The target is anaerobic ribonucleoside-triphosphate reductase from Clostridiaceae.

Target sequence, possibly a single domain: MKIIKRSGNIESFNLEKIRTSLENCANDVNVTLTEGDIKTILSDILSTLEKTRKDASPTSVYEIRGLIYTILINHKFETLCKAYMFEE

Starting antibody Fv, with heavy (HC) and light (LC) chains each numbered sequentially: VH: EVKLLESGGGLVKPGGSLKLSCTASGIIIAYKRMSWVRQIPEKRLEWVASIDVQGEANYPDSVAGRFTISRDNVRNILYLQMSSLRSEDTALYYCARLNLPQYWGQGTLVTVSS VL: DIVMTQAAFSNPVTLGTSASISCRSTKSLQKYDGYNQLYWYLQKPGQSPQLLIYQASHLYSGVPNRFSSSGSGTDFTLRISRVEAEDVGVYYCAQGLEIPRTFGGGTKLEIK

The predicted pose of the binder on its target:
């Protein structure tokens, strides 16, 4: 699966980059994410993308951010969600 | 483009005080853990302060009680208030974001000498 | 505090050959999730540190793939294939597992 970046560049989708971003945001706000928490969040991201992507069509950074918002809220990570969603 | 620009370094006598500033652009420090790291003469790097999004600060024992990290989220400026300075505090002081994505300033030199 | 130990100098290398830099910690840097909280930096003369490797094996954005890292737990190695003149500087390892965050003493890469 490919991802369209904010720049318009197309890259391979990399769940590891999302993991890293979540861990860094959690540290920014001093929230503990367990191994189980991270695995559950990443699994939900992947399963939702697979459900909505039956072919090799790319996702985008905007779709991923919206999906992460919904998943974090659903898992009750409100503080982390706020930190992740804030623009630089 | 993210830029971190330190200022406020200089020569100070032992026991004195100094306040460092880091002006940030291209990054909103209100939503990031920010740090100060010093480079002690020659090669040693030492983390000396961090402040999280809630404003909670952490320090190593070497500076605890003498240094205070703070920030002005409106002006996007990170501060390091240093008190009771000692000769071993002589270093180049970097403003940094150590979580990813990572950014460093150029550093501001603090010299503590009689 | 976790102490990070590096030799002060690497063996001098010829341009275009490989180099290795070692780092040891007094405590395992592996988290319960399996990721090692080890970071590698290069500080070129007159510059601030720049991140090369995070979590012991991940190449930071913009870093050439001739840089790599191996190791786990307490022993880590940074490898540079085909050393270039721009690689001259001091290499630091650092741990991100515990507060206080701590750095190694640095290893100076020398070219012959």
């Amino acid at each position: 699966m490919k991802i369209i970046k904010r720049s318009g560049n197309i890259e391979s989708f990399n769940l590891e980059k999302i993991r890293t971003s979540l861990e860094n945001c959690a540290n920014d706000v001093n929230v503990t994410l367990t191994e189980g928490d991270i695995k559950t969040i990443l699994s939900d991201i992947l399963s939702t993308l697979e459900k909505t992507r039956k072919d090799a069509s790319p996702t985008s950074v905007y779709e991923i951010r919206g999906l992460i918002y919904t998943i974090l809220i659903n898992h009750k990570f409100e503080t982390l969600c706020k930190a992740y969603m804030f623009e630089e | 483009e993210v830029k971190l620009l330190e200022s406020g370094g200089g020569l100070v006598k032992p026991g004195g005080s100094l306040k460092l500033s880091c002006t940030a652009s291209g990054i909103i420090i209100a939503y990031k853990r920010m740090s100060w790291v010093r480079q002690i003469p020659e090669k040693r790097l030492e983390w000396v302060a961090s402040i999280d999004v809630q404003g909670e600060a952490n320090y190593p024992d070497s500076v605890a009680g003498r240094f205070t990290i703070s920030r002005d989220n409106v002006r996007n400026i990170l501060y390091l208030q240093m008190s009771s300075l000692r000769s071993e505090d002589t270093a180049l002081y970097y403003c940094a974001r150590l979580n990813l994505p990572q950014y460093w300033g150029q550093g501001t030199l603090v010299t503590v000498s009689s | 505090d976790i102490v990070m130990t590096q030799a002060a100098f690497s063996n001098p290398v010829t341009l275009g050959t490989s180099a290795s830099i070692s780092c040891r910690s007094t405590k395992s840097l592996q988290k319960y999730d399996g990721y090692n909280q080890l970071y590698w930096y290069l500080q070129k003369p007159g510059q601030s540190p720049q991140l090369l490797i995070y979590q012991a094996s991940h190449l930071y954005s913009g870093v050439p793939n001739r840089f790599s890292s191996s190791g786990s737990g307490t022993d880590f190695t940074l490898r540079i294939s085909r050393v270039e003149a721009e690689d001259v500087g001091v290499y630091y390892c650092a741990q991100g597992l515990e507060i206080p965050r701590t750095f190694g003493g640095g290893t100076k890469l020398e070219i012959k």

All structures and outcomes here are computed predictions that have not been tested by experiment.

## Mutant 1: HC R97Q

Q: HC R97, in CDR-H3, forms a salt bridge with target D28. What's the binding verdict on R97Q?

A: Unfavorable: predicted binding is far weaker than for the starting design, which stays. The mutant cannot be placed confidently on the target. Glutamine can hydrogen-bond but has no charge, so losing the salt bridge is the likely cause.

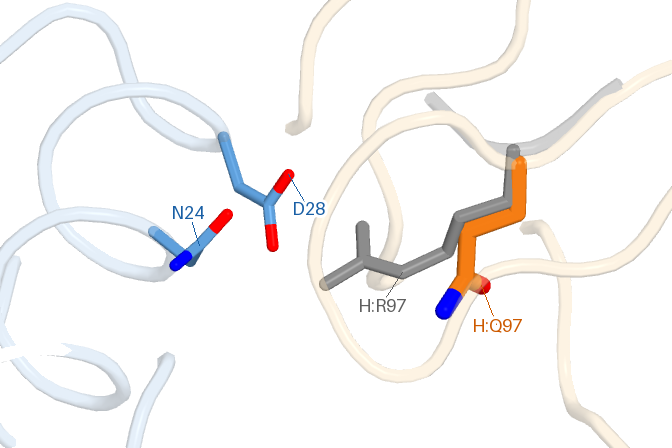
HC R97Q overlaid on the earlier pose, with the old side chain gray, the new one orange, and target N24 and D28 blue. Dashes in these pictures mark polar contacts in a single prediction; a bond that most other predictions lack is treated as absent in the text.

## Mutant 2: HC Y31I and R97N

Q: HC Y31, in CDR-H1, rests against target F86, while HC R97 pairs with target D28. Suppose someone swaps in Y31I and R97N. Is that an upgrade for binding?

A: No, a large predicted downgrade, and both are dropped. No reliable binding arrangement emerges. Neutral asparagine cannot replace the salt bridge, which may be explanation enough; the effect of Y31I cannot be separated out.

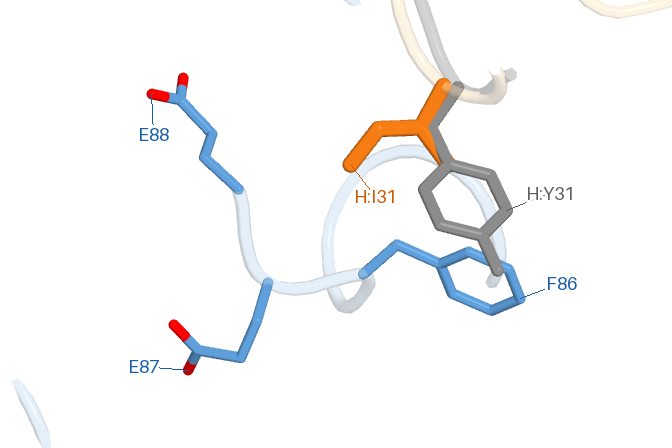
HC Y31I overlaid on the earlier pose, with target F86, E87 and E88.

## Mutant 3: HC D52A and LC Y35R

Q: HC D52, in CDR-H2, grazes target D28 and N30. LC Y35, in CDR-L1, hydrogen-bonds to target E16 and lies against E16 and R19. How would you describe the impact of D52A with Y35R?

A: Positive, by prediction, and both carry forward. HC A52 remains a glancing contact. LC R35 forms a salt bridge with target E23 and leans on target R19 despite their like charges. HC R33 and HC E56 gain hydrogen bonds to target N30. Removing an acid and adding a base may both suit the nearby target acids, but neither substitution is tested alone.

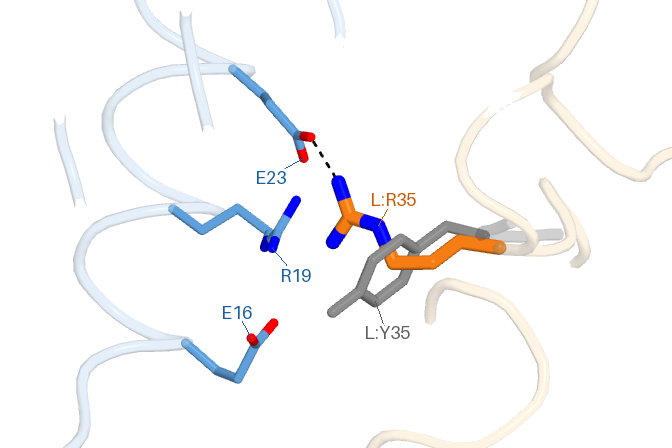
LC Y35R with target E16, R19 and E23.

## Mutant 4: HC R33G

Q: HC R33, in CDR-H1, hydrogen-bonds to target N27 and N30, and holds target D28 through packing and a backbone hydrogen bond. I only have budget for mutants that improve binding. Does R33G qualify?

A: It doesn't; predicted binding falls sharply, so arginine stays. The modelled complex becomes uncertain, probably because glycine removes the side-chain bonds and may loosen the loop.

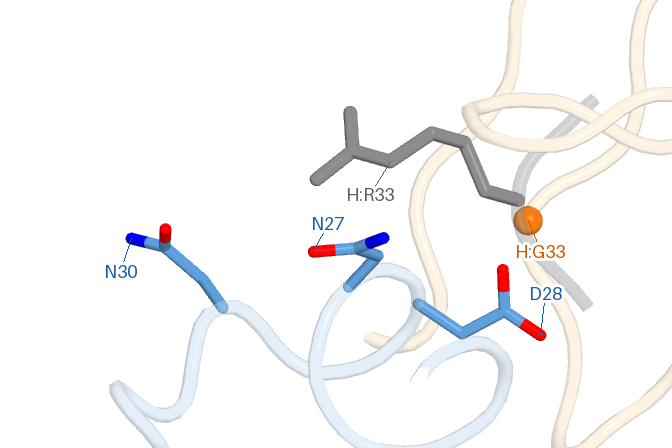
HC R33G with target N27, D28 and N30.

## Mutant 5: HC I28T

Q: HC I28, in CDR-H1, only brushes target F86. After I28T, does binding go down?

A: No, it is predicted to go up instead, and I28T is kept. HC T28 sits against target F86 and hydrogen-bonds to target E88 through both backbone and side chain. Threonine's hydroxyl probably gives that acid a partner that isoleucine's hydrocarbon cannot.

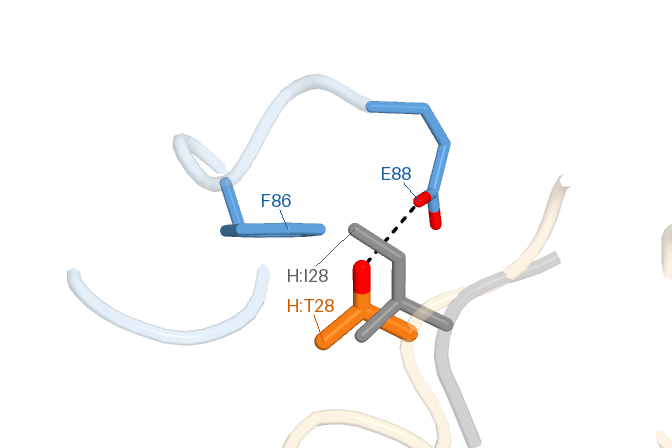
HC I28T with target F86 and E88.

## Mutant 6: HC N99K

Q: HC N99, in CDR-H3, nestles against target N24 and N27 and hydrogen-bonds to target N27 and D28. Is N99K worse at binding than the best design so far?

A: Yes, it is predicted to be far worse, and is discarded. No dependable pose is found. Although lysine's charge complements target D28, its long side chain probably cannot reproduce asparagine's compact hydrogen-bond geometry.

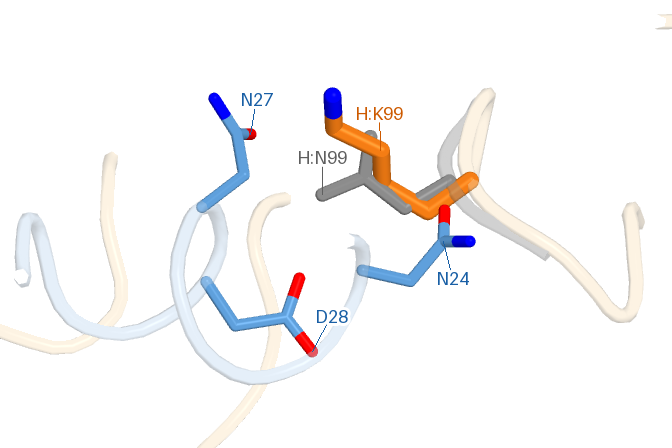
HC N99K overlaid on the earlier pose, with target N24, N27 and D28.

## Mutant 7: LC D33S

Q: LC D33, in CDR-L1, sits close to another acid, target E23. What's the binding verdict on D33S?

A: Favorable: stronger predicted binding makes this the best design so far. LC S33 only skims target E35, but LC R35 gains a salt bridge to target E16, LC Q55 a hydrogen bond to target E23, and LC H58 one to target E16. Relieving the repulsion probably lets the light chain settle against these acids.

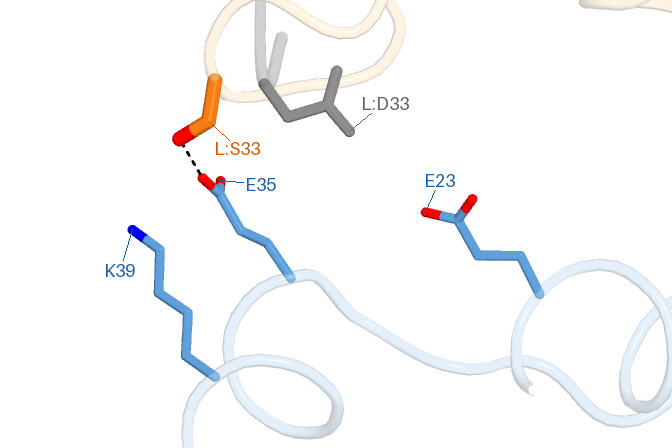
LC D33S with target E23, E35 and K39.

## Mutant 8: HC R97P

Q: HC R97 still pairs with target D28. Would swapping in R97P be an upgrade?

A: No, a steep predicted downgrade, so arginine remains. The antibody's placement becomes unreliable. Proline cannot form the salt bridge, which is probably the main loss, and its ring may also distort CDR-H3.

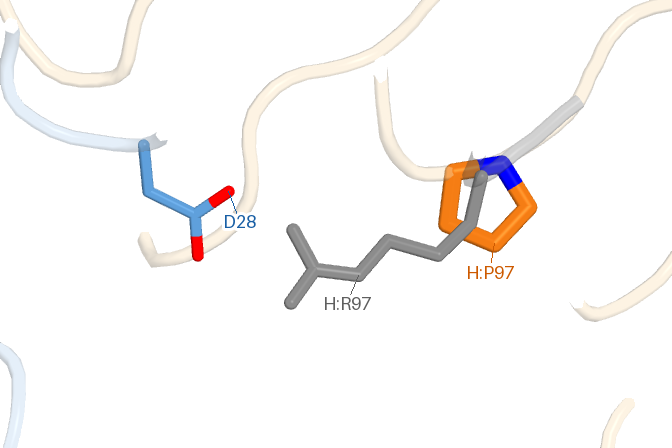
HC R97P overlaid on the earlier pose, with target D28.

## Mutant 9: HC Q54K

Q: HC Q54, in CDR-H2, touches target V29 and hydrogen-bonds to its backbone. How would you describe the impact of Q54K?

A: Negligible, according to the prediction, and glutamine stays. HC K54 gives up those contacts and just reaches target T79. This suggests that glutamine's hold on target V29 contributes little.

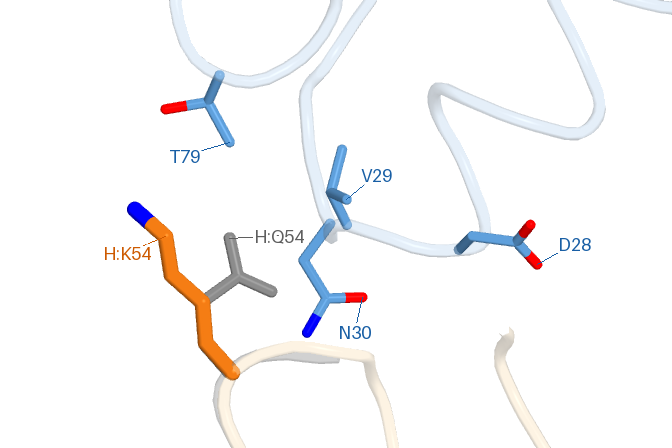
HC Q54K with target D28, V29, N30 and T79.

## Mutant 10: HC I27K and N99K

Q: HC I27, in CDR-H1, grazes target E88, while HC N99 engages target N24, N27 and D28. If only improvements are worth paying for, does I27K with N99K qualify?

A: It doesn't; computed binding drops steeply, and neither is kept. HC K27 finds no lasting contact. HC K99 lies against target N24 and N27 without asparagine's hydrogen bonds, and HC T28 loses its hold on target F86 and E88. Given mutant 6, N99K could account for the drop, leaving the role of I27K unclear.

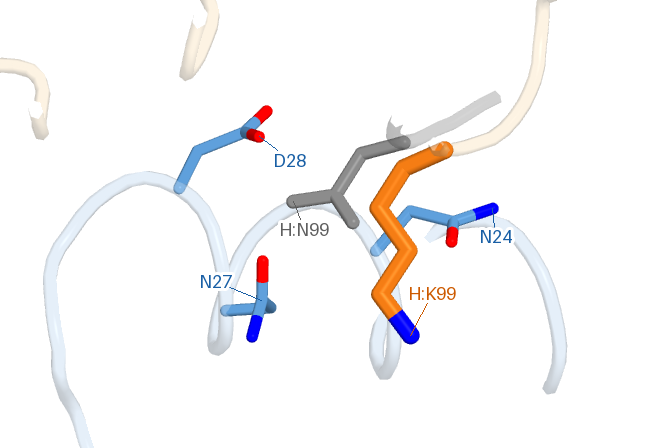
HC N99K with target N24, N27 and D28.

## Mutant 11: HC R97E

Q: HC R97 offers a positive charge to target D28. Does binding go down after R97E?

A: Yes, predicted binding goes far down, and the substitution is rejected. No trustworthy pose results. Glutamate would face a like charge, but since glutamine and proline also fare badly, the shared problem is probably the missing salt bridge.

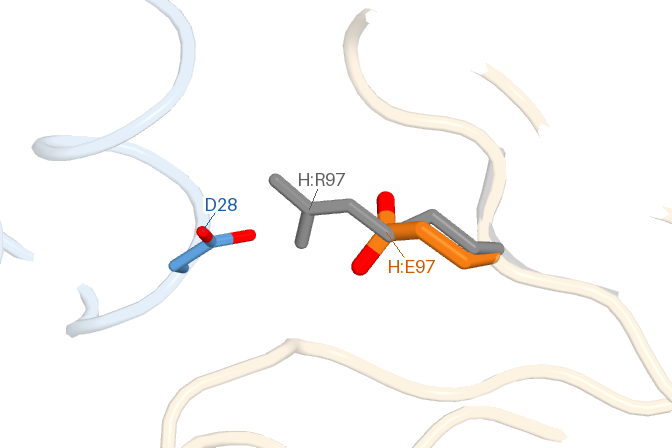
HC R97E overlaid on the earlier pose, with target D28.

## Mutant 12: HC T28K and LC H58N

Q: HC T28 contacts target F86 and hydrogen-bonds to target E88. LC H58, in CDR-L2, touches and hydrogen-bonds to target E16. Is T28K with H58N worse than the best design so far?

A: Yes, predicted binding is worse, and both are set aside. HC K28 scarcely reaches target E88, HC K32 loses its salt bridge to that residue, and LC N58 has no stable partner. Losing threonine's hydrogen bonds plausibly matters, although the pair does not isolate it.

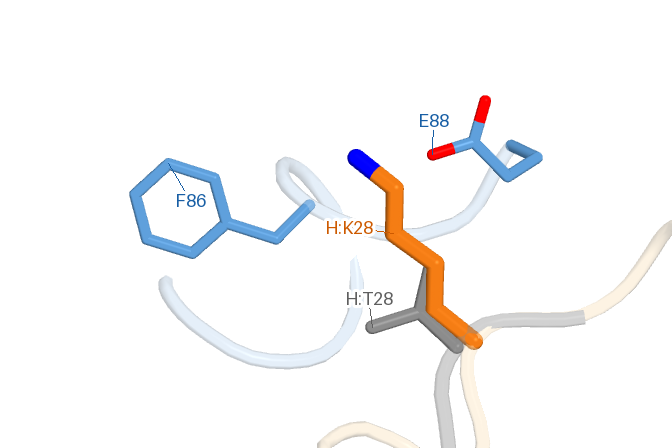
HC T28K with target F86 and E88.

## Mutant 13: HC Y31W and LC H58G

Q: HC Y31 rests on target F86, and LC H58 bonds to target E16. What's the binding verdict on Y31W with H58G?

A: Indifferent: no real change is predicted, so neither is adopted. The larger HC W31 spreads across target K82, A83 and F86, and HC N99 gains a hydrogen bond to the backbone of target N24. LC G58 loses touch with the target. Gains and losses may cancel, or each may be small.

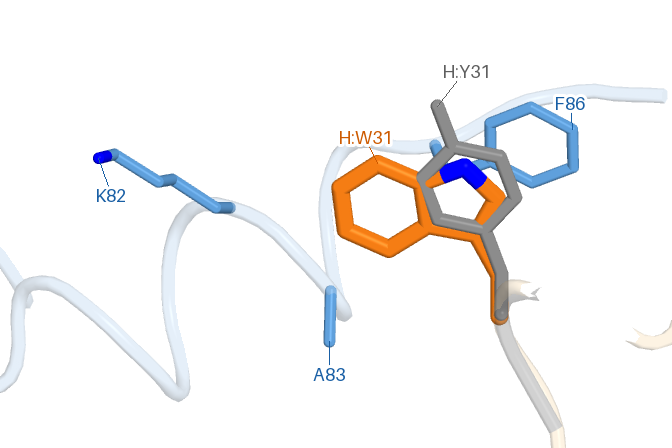
HC Y31W with target K82, A83 and F86.

## Mutant 14: LC S33P

Q: LC S33 lightly touches target E35. Suppose S33P goes in. Is that an upgrade?

A: No, the prediction is more of a wash, and serine stays. LC P33 presses against target E35, while HC K32 loses its salt bridge to target E88. Serine and proline faring alike suggests that what matters here is the absence of negative charge.

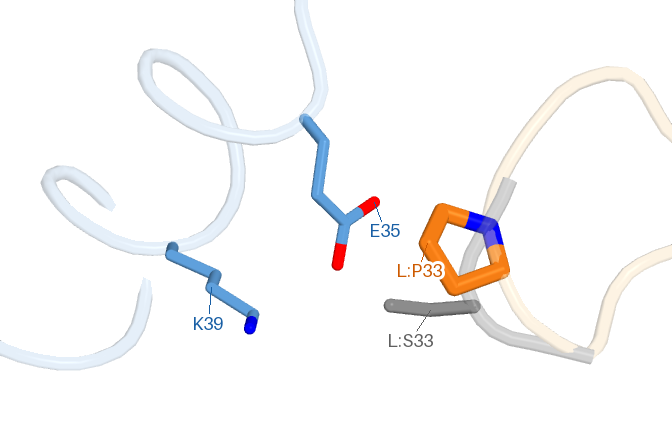
LC S33P with target E35 and K39.

## Mutant 15: HC G26S and LC Q55I

Q: HC G26, in CDR-H1, brushes target E88, and LC Q55, in CDR-L2, hydrogen-bonds to target E23. How would you describe the impact of G26S with Q55I?

A: Negligible, as modelled, and neither carries forward. HC S26 remains a marginal contact, and LC I55 makes no persistent one. The lost hydrogen bond seems dispensable, perhaps because target E23 has other light-chain partners.

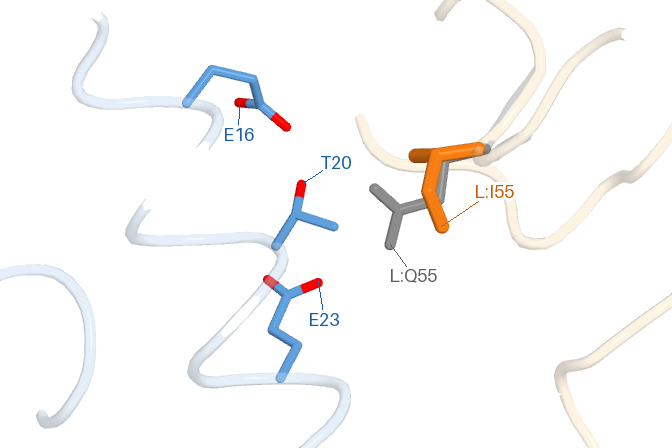
LC Q55I with target E16, T20 and E23.

## Mutant 16: HC G26H and K32Y

Q: HC G26 skims target E88, and HC K32, also in CDR-H1, forms a salt bridge with it. With a budget only for improvements, does G26H with K32Y qualify?

A: It doesn't; expected binding is far lower, and both are dropped. The complex cannot be modelled with confidence. Tyrosine removes the charge, yet mutant 14 loses the same bridge at no net cost, so the contacts do not fully explain this. Either bulky ring might disturb the loop.

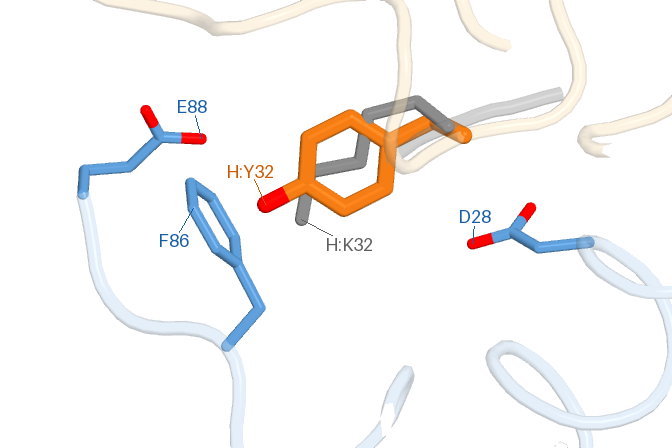
HC K32Y overlaid on the earlier pose, with target D28, F86 and E88.

## What this target wants

The best design overall is mutant 7, which carries HC I28T, HC D52A, LC D33S and LC Y35R. It has a confidently modelled interface and is predicted to bind far better than the start.

Final sequence: VH: EVKLLESGGGLVKPGGSLKLSCTASGITIAYKRMSWVRQIPEKRLEWVASIAVQGEANYPDSVAGRFTISRDNVRNILYLQMSSLRSEDTALYYCARLNLPQYWGQGTLVTVSS VL: DIVMTQAAFSNPVTLGTSASISCRSTKSLQKYSGRNQLYWYLQKPGQSPQLLIYQASHLYSGVPNRFSSSGSGTDFTLRISRVEAEDVGVYYCAQGLEIPRTFGGGTKLEIK

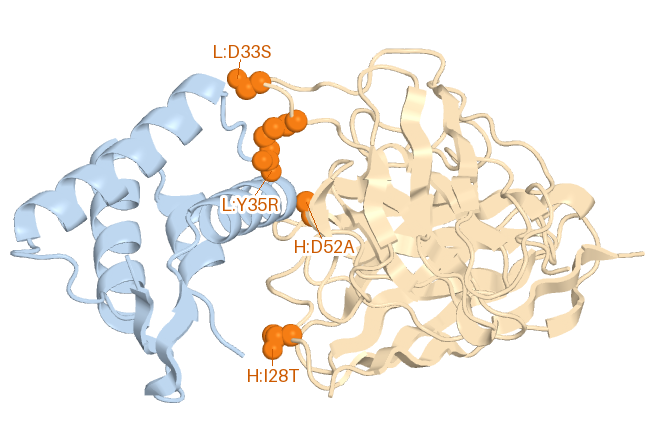
The whole final complex, with the target pale blue, the binder pale orange and the substituted side chains as orange spheres.

The predictions favor a polar heavy-chain core around target N24, N27, D28 and N30: arginine at HC 97 for the salt bridge, with arginine at HC 33 and compact asparagine at HC 99 for hydrogen bonds. Near target F86 and E88, they favor threonine at HC 28 and are compatible with an aromatic ring at HC 31. Facing target E16 and E23, they favor a neutral residue at LC 33 and arginine at LC 35, the latter tested only alongside alanine at HC 52.

HC 54, LC 55 and LC 58 appear more forgiving. The predictions argue against an acid at LC 33, bulky rings at HC 26 and HC 32 together, and replacing the core residues, even with a lysine whose charge looks complementary.